The target was the bacterial large ribosomal subunit protein uL24.

Target sequence: MYLKTGDKVIVTCGKDKNKQGKITEVLRSKDKVVVEGVNIIKKHIKPTNGNDGGIIEVEAPIHVSNVMLIDPKTNKRTRIGKELDKNGKKVRVTKKSNSKLD

Starting nanobody, numbered sequentially rather than by an antibody scheme: QVQLVESGGGLVRTGGSLRLSCAASGSISRIPARKWYRQAPGLQREWIATITPYDPAVYASSVEGRFTGSRENEETVYLYLNNLEPEDTAVYYCEVRVPGSGSHYWGQGTQVTVSS

The predicted pose of the binder on its target:
């Protein structure tokens, strides 16, 4: 998975299409991300000692196929490429502007 | 099972600072990313920071430059709140998601109140 926490992304399909936000968490084993302000669901939290419970609205994970990165230089959606540095380590770059993301 | 306890909240004047802490207990042999949220009355819970074990912390735009997250150890993370404004008044929560299962845990929250 190419996406990392902190990347700004845009939702490309579904009920949240065209919403933008930062990735707040990456769930690599599921190929999912949590995006600020996207896929808001209601969760029931059970009462416990010190917590009355209730219903909260929070971002739920969405599949990475439903988002694209926003190029920090152009502010437009872009695909992500990879380059090798001189030590052979992969670094991410945007295809639209060749901006280094790492 | 993971339990989270936030502390360090209080009443401060505009421009003041606080240090919040989130202590985790239970099955924490590896510490996943710890997230901070806040919730003002009548509003939905808002993500504000993610503290990762190996990478720099990430912040919501509303707090970037004013809030700083750090990890003390495997159980405890901090959130330093600087240059506080009345709009920062909220209950602050930490959260962790268990890898694999998708279940996650919340603390009870700590109240931050910023007077004008």
């Amino acid at each position: 998975m190419y996406l990392k926490t902190g990347d700004k992304v845009i939702v490309t399909c579904g009920k949240d299409k065209n919403k933008q936000g930062k990735i707040t968490e990456v769930l690599r084993s599921k190929d999912k991300v949590v995006v600020e302000g996207v896929n808001i669901i209601k969760k029931h939290i059970k009462p416990t000692n010190g917590n009355d419970g209730g219903i909260i609205e929070v971002e739920a994970p969405i599949h990475v196929s439903n988002v694209m990165l926003i190029d920090p230089k152009t502010n437009k959606r872009t695909r992500i490429g990879k380059e090798l540095d001189k030590n052979g380590k992969k670094v991410r770059v945007t295809k639209k502007s060749n901006s280094k993301l790492d | 099972q993971v339990q989270l306890v936030e502390s360090g909240g209080g009443l401060v004047r505009t421009g003041g600072s606080l240090r919040l802490s989130c202590a985790a207990s239970g099955s924490i042999s590896r510490i996943p990313a710890r997230k901070w949220y806040r919730q003002a009355p009548g509003l939905q819970r808002e993500w504000i920071a993610t503290i990762t074990p190996y990478d720099p912390a990430v912040y919501a735009s509303s707090v970037e430059g004013r809030f700083t997250g750090s990890r003390e150890n495997e159980e405890t993370v901090y959130l330093y709140l600087n240059n506080l404004e009345p709009e920062d008044t909220a209950v602050y929560y930490c959260e962790v998601r268990v890898p694999g299962s998708g279940s996650h845990y919340w603390g009870q929250g700590t109240q931050v109140t910023v007077s004008s």

All structures and outcomes described here were predicted by computation, and none was measured experimentally.

## Variant 1

With p.Tyr54Glu/p.Val98Leu, predicted binding was improved over the starting nanobody. Neither position 54 in CDR2 nor position 98 in CDR3 made steady contact with the target, before or after mutation. The only new interaction was a hydrogen bond from framework Gln44 to target Glu57, so the contacts offered little explanation for the gain. This variant became the working design.

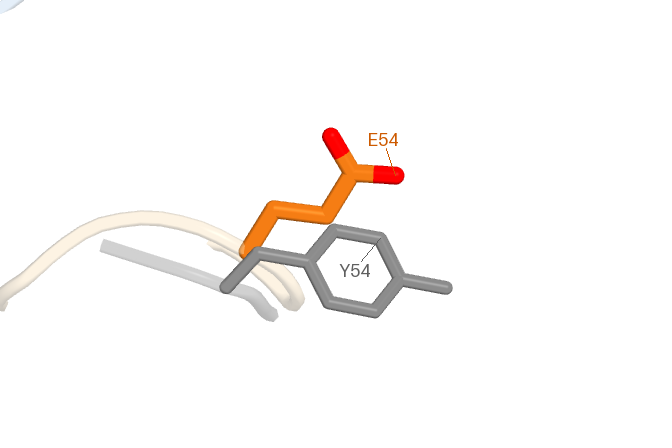
Close-up of p.Tyr54Glu, with the old side chain in gray and the new one in orange; target residues, blue in these close-ups, are too distant to appear here. Here and below, any dashes link polar atoms that lie close in one sampled model; the text counts only contacts that most of the models share.

## Variant 2

The mutations p.Lys35Phe/p.Tyr59Trp greatly reduced predicted binding. In CDR1, Lys35 had packed against target Thr24 and Glu25, hydrogen bonding to the first and forming a salt bridge with the second. Phenylalanine kept only the packing on Glu25, and binder Arg97 lost its contacts with target Leu27 and Pro61. Trp59 in CDR2 preserved the backbone hydrogen bond to target Lys22. Removing a positive charge beside an acidic residue was the likelier cause, although the mutations were not tested separately.

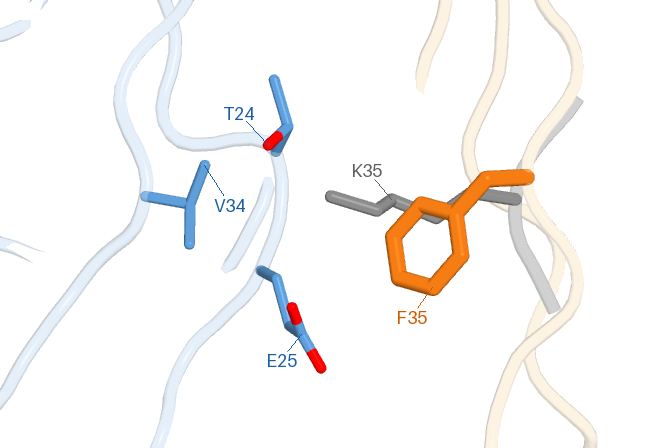
The p.Lys35Phe mutation, shown with target Thr24, Glu25 and Val34.

## Variant 3

The modelled interface deteriorated sharply with p.Arg97Lys/p.Pro99Gln, and the nanobody could no longer be placed reliably. Arg97 in CDR3 had formed a salt bridge with target Glu25 while lying against that residue, Leu27 and Pro61. Binder Pro99 had only grazed target Ser29. Lysine retains the charge but is shorter and lacks the flat guanidinium group, which may have been needed to combine ion pairing with packing.

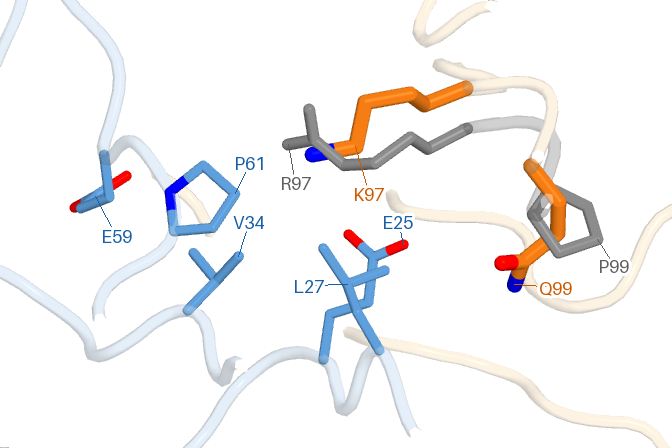
The p.Arg97Lys/p.Pro99Gln pair, with target Glu25, Leu27, Val34, Glu59 and Pro61.

## Variant 4

For p.Arg97Lys/p.Pro99Lys, predicted binding was also greatly reduced, again without a dependable pose. This variant and the previous one shared the loss of Arg97, with its salt bridge and packing, which suggested that positive charge alone was insufficient there. Both also removed a proline that could have constrained CDR3, so neither isolated the arginine.

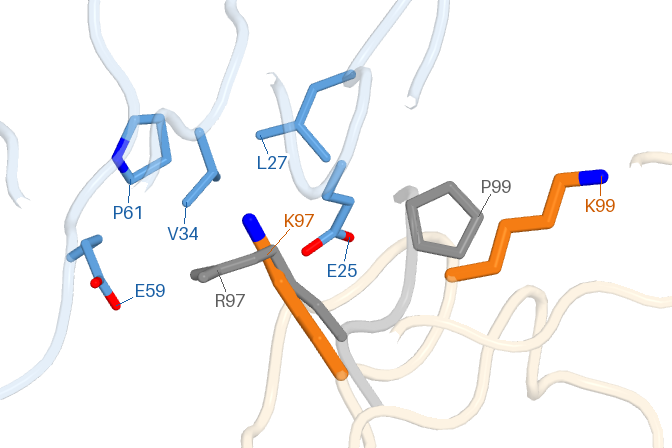
The p.Arg97Lys/p.Pro99Lys pair, with target Glu25, Leu27, Val34, Glu59 and Pro61.

## Variant 5

Introducing p.Pro32Asn/p.Pro99Glu improved the modelled interface. Pro32 in CDR1 had made no lasting contact, whereas asparagine hydrogen bonded to target Glu25 and the backbone of Val26, and packed on Leu27. Its small amide, able to donate and accept hydrogen bonds, appeared well suited to this strand. Binder Ala33 also settled against target Glu25, Arg97 bonded to the backbone of target Glu59, and the Gln108 backbone bonded to target Asn51.

Glu99 only brushed target Ser29, so the contacts pointed mainly to Asn32. Pro99 was evidently replaceable, strengthening the case against lysine at 97. Both mutations were carried into the working design.

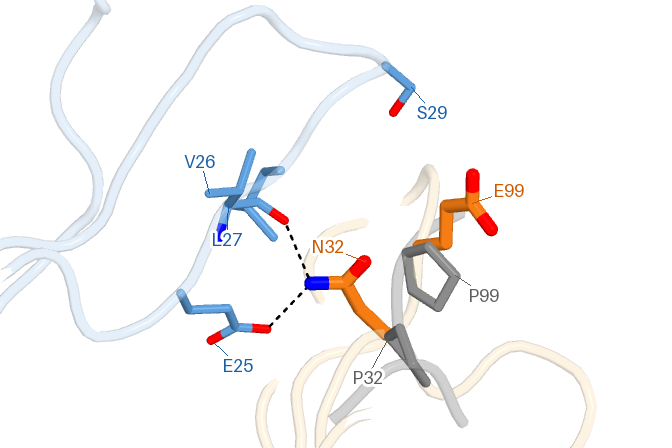
The p.Pro32Asn/p.Pro99Glu pair beside target Glu25, Val26, Leu27 and Ser29.

## Variant 6

A large reduction in predicted binding followed p.Ala33Ser/p.Val58Tyr. Ser33 replaced packing on target Glu25 with a hydrogen bond, while Tyr58 in CDR2 lay against target Thr5 and Gly6, as valine had. Framework contacts shifted: Tyr37 gained a hydrogen bond to target Glu59, and Gln44 stopped packing on target Glu57. The bulky ring might have displaced the nanobody, but the contacts did not clearly account for so large a loss.

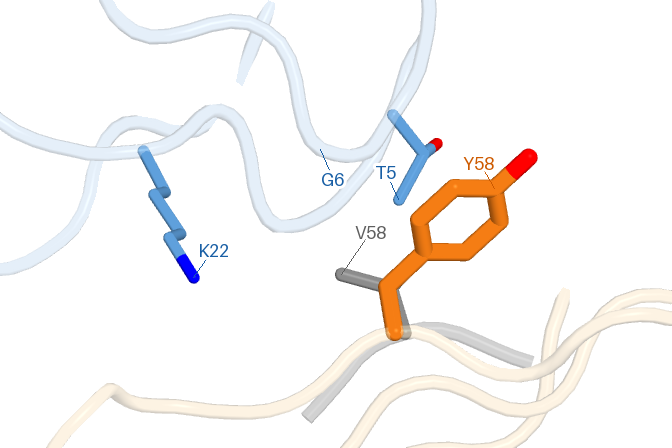
The p.Val58Tyr mutation, with target Thr5, Gly6 and Lys22.

## Variant 7

With p.Thr50Leu/p.Tyr59Asp, the modelled interface deteriorated severely and no reliable binding position emerged. Thr50 in CDR2 had packed on target Thr5 and Thr24 and hydrogen bonded to the Thr24 backbone. Leucine is larger and has no hydroxyl to offer that backbone. Binder residue 59 had bonded to target Lys22 through its main chain, which made Thr50 the more obvious loss, though aspartate could also have disturbed the local structure.

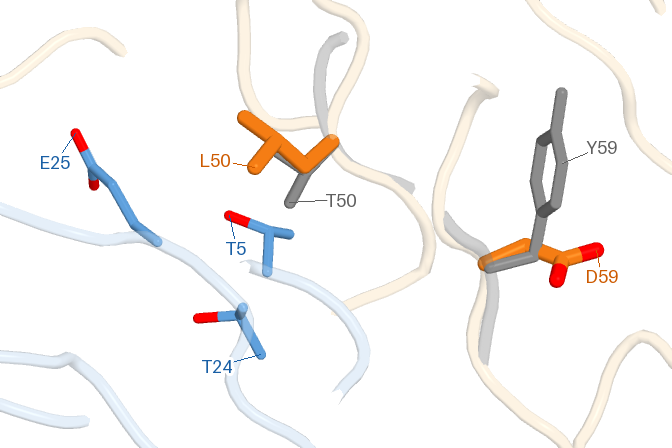
The p.Thr50Leu/p.Tyr59Asp variant laid onto the earlier design's pose, with target Thr5, Thr24 and Glu25.

## Variant 8

Predicted binding was reduced by p.Ala33Lys/p.Val58Ile. Lys33 kept the packing on target Glu25 and added a hydrogen bond to the backbone of target Val26, but neighbouring Asn32 lost its contacts with target Glu25, Val26 and Leu27. The long lysine may have competed with asparagine for the same stretch of strand. Ile58 retained the packing on target Thr5 and Gly6, and its own effect could not be separated.

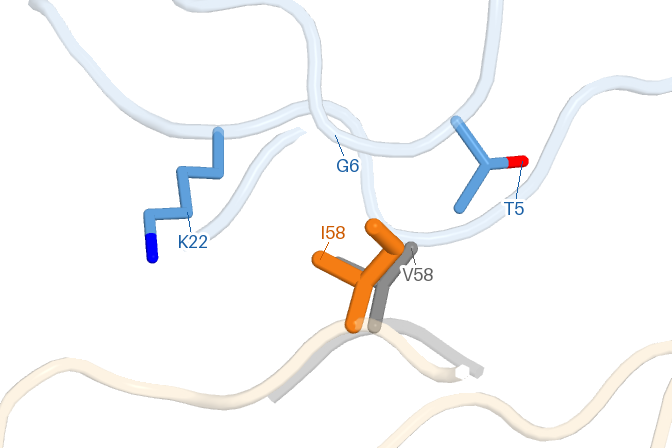
The p.Val58Ile mutation, with target Thr5, Gly6 and Lys22.

## Variant 9

The p.Asn32Leu/p.Glu99Leu pair caused the modelled interface to deteriorate. Leucine resembles asparagine in size, but its side chain cannot form hydrogen bonds, and Leu32 no longer engaged target Glu25, Val26 or Leu27. Leu99 gave up the faint contact with target Ser29, and the bond between binder Gln108 and target Asn51 disappeared. The loss of polar contacts, with nothing gained in return, plausibly explained the result.

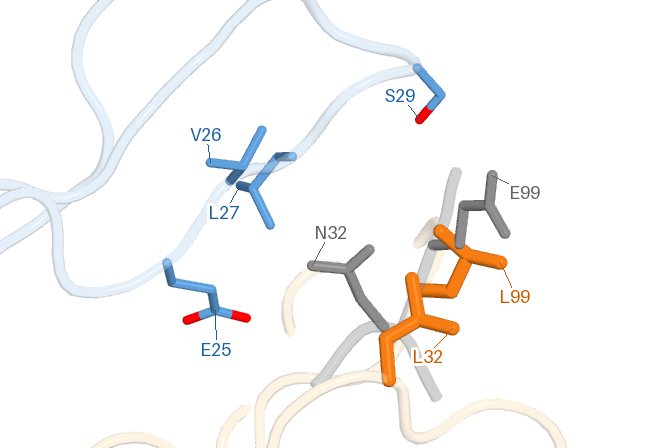
The p.Asn32Leu/p.Glu99Leu pair, with target Glu25, Val26, Leu27 and Ser29.

## Variant 10

After p.Tyr59Gln/p.Glu99His, predicted binding was essentially unchanged. Gln59 maintained the backbone hydrogen bond to target Lys22, an interaction that did not require an aromatic side chain. His99 drifted from target Ser29, and binder Arg97 lost its bond to the backbone of target Glu59. These contacts appeared to contribute little, and the working design was retained.

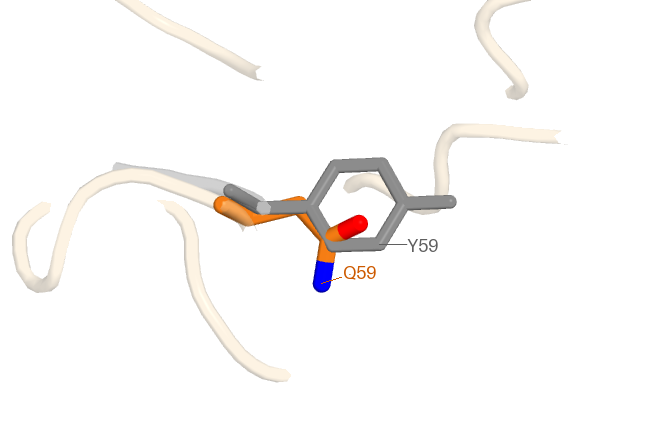
The p.Tyr59Gln mutation, with no target residue near enough to be drawn.

## Variant 11

Predicted binding fell steeply with p.Thr50Asn/p.Val58Asn, which left the pose uncertain. Thr50 and Val58 of the binder had together covered target Thr5, Gly6 and Thr24, with Thr50 also bonding to the Thr24 backbone. Both are compact and beta-branched, and asparagine offers neither that shape nor their methyl groups. Polarity alone seemed unable to replace their fit, although the responsible position remained unresolved.

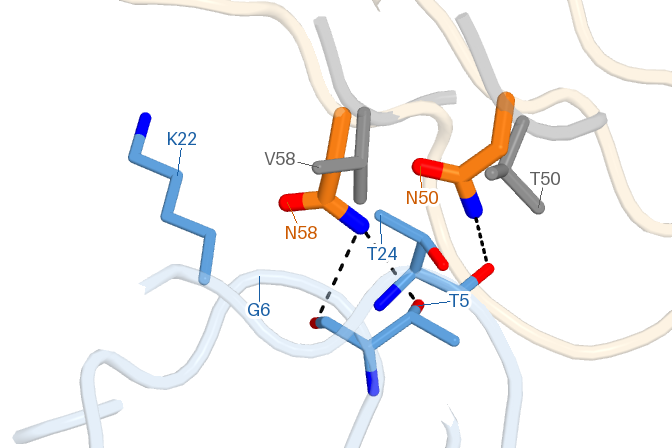
The p.Thr50Asn/p.Val58Asn pair, with target Thr5, Gly6, Lys22 and Thr24.

## Variant 12

In p.Asn32Arg/p.Tyr59Val, the modelled interface deteriorated. Although arginine could in principle pair with target Glu25, Arg32 made no steady contact, and the interactions of Asn32 were forfeited. Binder Arg97 also lost its packing on target Glu25 and its bond to the target Glu59 backbone. Val59 kept the backbone bond to target Lys22, so position 32 was the more likely source of the decline.

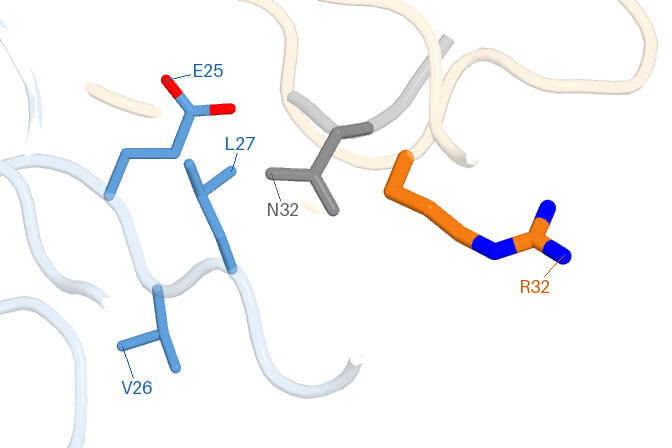
The p.Asn32Arg mutation, with target Glu25, Val26 and Leu27.

## Variant 13

The combination p.Asn32Tyr/p.Gly100Leu left predicted binding about the same. Tyr32 lost the contacts of asparagine, and binder Arg97 stopped packing on target Glu25. In CDR3, Leu100 preserved the backbone hydrogen bond that glycine had made to target Lys30. Meanwhile, binder Glu99 came to rest against target Leu27 and Ser29 and bonded to the Arg28 backbone, possibly offsetting the losses. The variant was not adopted.

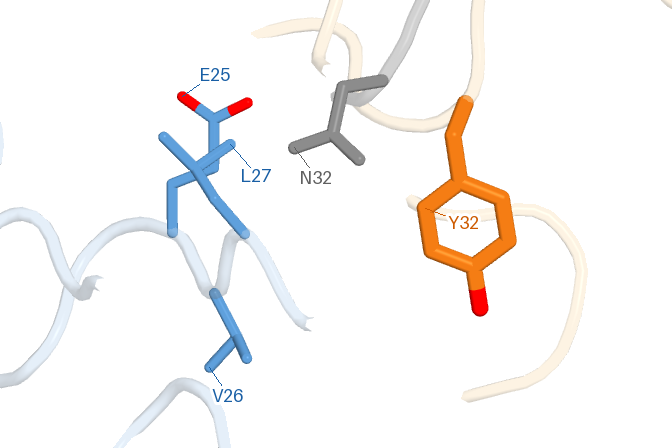
The p.Asn32Tyr mutation, with target Glu25, Val26 and Leu27.

## Variant 14

Predicted binding was improved by p.Gly102Leu/p.His104Ser, both in CDR3. Gly102 had scarcely reached target Lys30, whereas leucine packed against Lys30 and Pro61, presumably using the nonpolar surfaces of the lysine chain and proline ring. Ser104 exchanged the packing of histidine on target Lys43 for a hydrogen bond. Framework Gln44 and Arg45 gained packing on target Ile40 and Val58, respectively.

These gains apparently outweighed several costs. Binder Arg97 now lay near the like charge of target Lys43 and lost its bond to target Glu59, Asn32 left target Leu27, and Gly100 lost its bond to target Lys30. Either mutation could have driven the improvement, and both entered the working design.

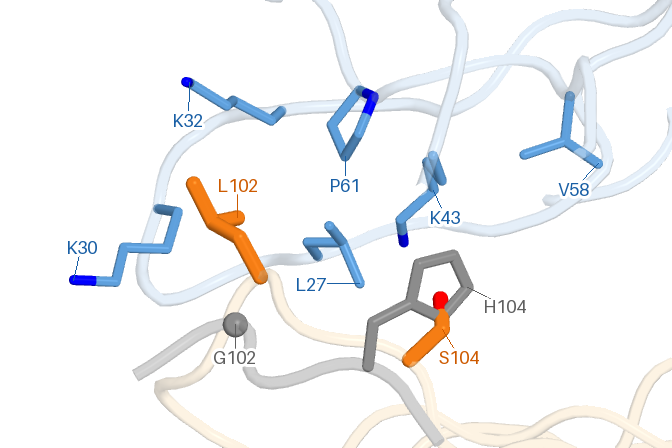
The p.Gly102Leu/p.His104Ser pair, with target Leu27, Lys30, Lys32, Lys43, Val58 and Pro61.

## Variant 15

With p.Lys35Arg/p.Ser104Leu, predicted binding was reduced. Arg35 kept the salt bridge to target Glu25 and the hydrogen bond to Thr24, but no longer packed on Thr24. Leu104 could not hydrogen bond to target Lys43 and only skimmed it and target Val58. Binder Ala33, Gln44 and Arg45 lost packing on target Glu25, Ile40 and Val58, respectively. Both larger side chains may have fitted less snugly.

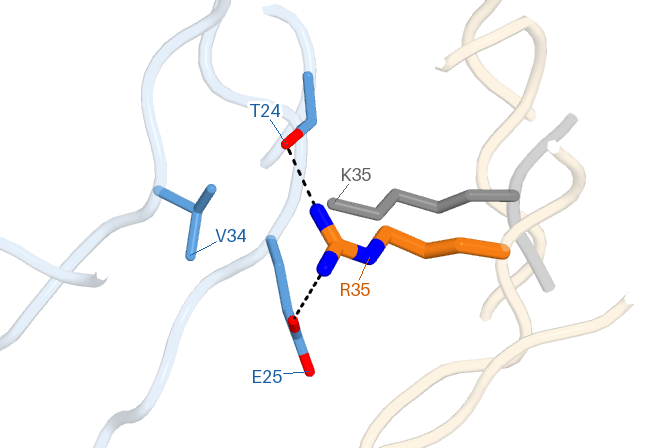
The p.Lys35Arg mutation, with target Thr24, Glu25 and Val34.

## Variant 16

No appreciable change in predicted binding accompanied p.Gly100Glu/p.Ser101Thr. Glu100 formed a backbone hydrogen bond to target Lys30, which glycine had only lightly contacted, while residue 101 remained without a partner. Binder Glu99 packed on target Leu27 and bonded to the Arg28 and Ser29 backbones. However, Asn32 lost its hydrogen bonds and Gln44 left target Ile40. As in variant 13, CDR3 gains seemed to balance CDR1 losses, and the working design stood.

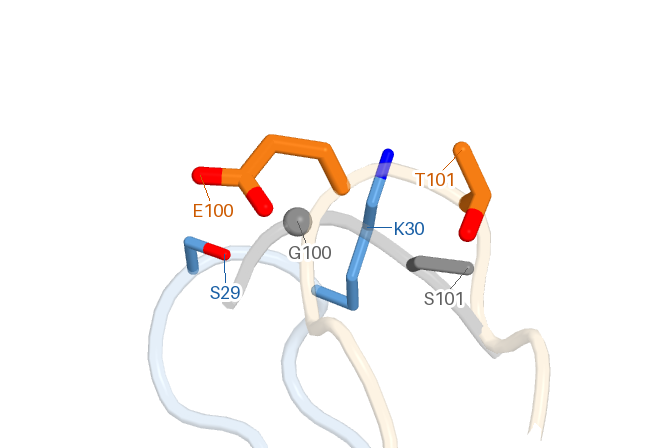
The p.Gly100Glu/p.Ser101Thr pair, with target Ser29 and Lys30.

## Final design and target preferences

Variant 14 was the best overall, with a confidently modelled interface and predicted binding greatly improved over the start. It carried p.Pro32Asn/p.Tyr54Glu/p.Val98Leu/p.Pro99Glu/p.Gly102Leu/p.His104Ser.

Final sequence: QVQLVESGGGLVRTGGSLRLSCAASGSISRINARKWYRQAPGLQREWIATITPEDPAVYASSVEGRFTGSRENEETVYLYLNNLEPEDTAVYYCEVRLEGSLSSYWGQGTQVTVSS

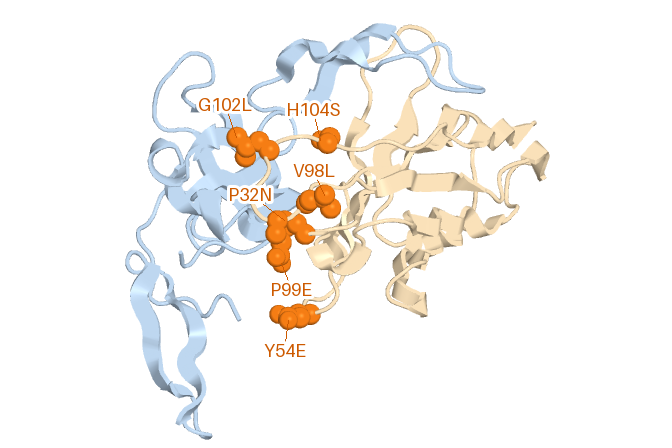
The final complex, with the target in pale blue, the binder in pale orange and side chains differing from the start as orange spheres.

The predictions favored a binder organized around target Thr24 and Glu25, with Lys35 and Arg97 supplying positive charge and close packing. Asn32 added hydrogen bonds, with a small Ala33 beside it. Compact, beta-branched Thr50 and Val58 suited the surface around target Thr5. In CDR3, the favored pairing was nonpolar Leu102 against target Lys30 and Pro61 with small, polar Ser104 at target Lys43. Framework Gln44, Arg45, Trp47 and Trp106 provided further packing, and Glu64 paired with target Lys22, but none was varied.

Binder positions 59 and 99 to 101 appeared more tolerant. Because mutations came in pairs, individual assignments remained inferences. On that basis, the predictions favored avoiding replacements at binder positions 33, 35, 50, 58 and 97, even charge-conserving swaps at 35 and 97, as well as leucine at 104 and any loss of the Asn32 hydrogen bonds without compensating contacts.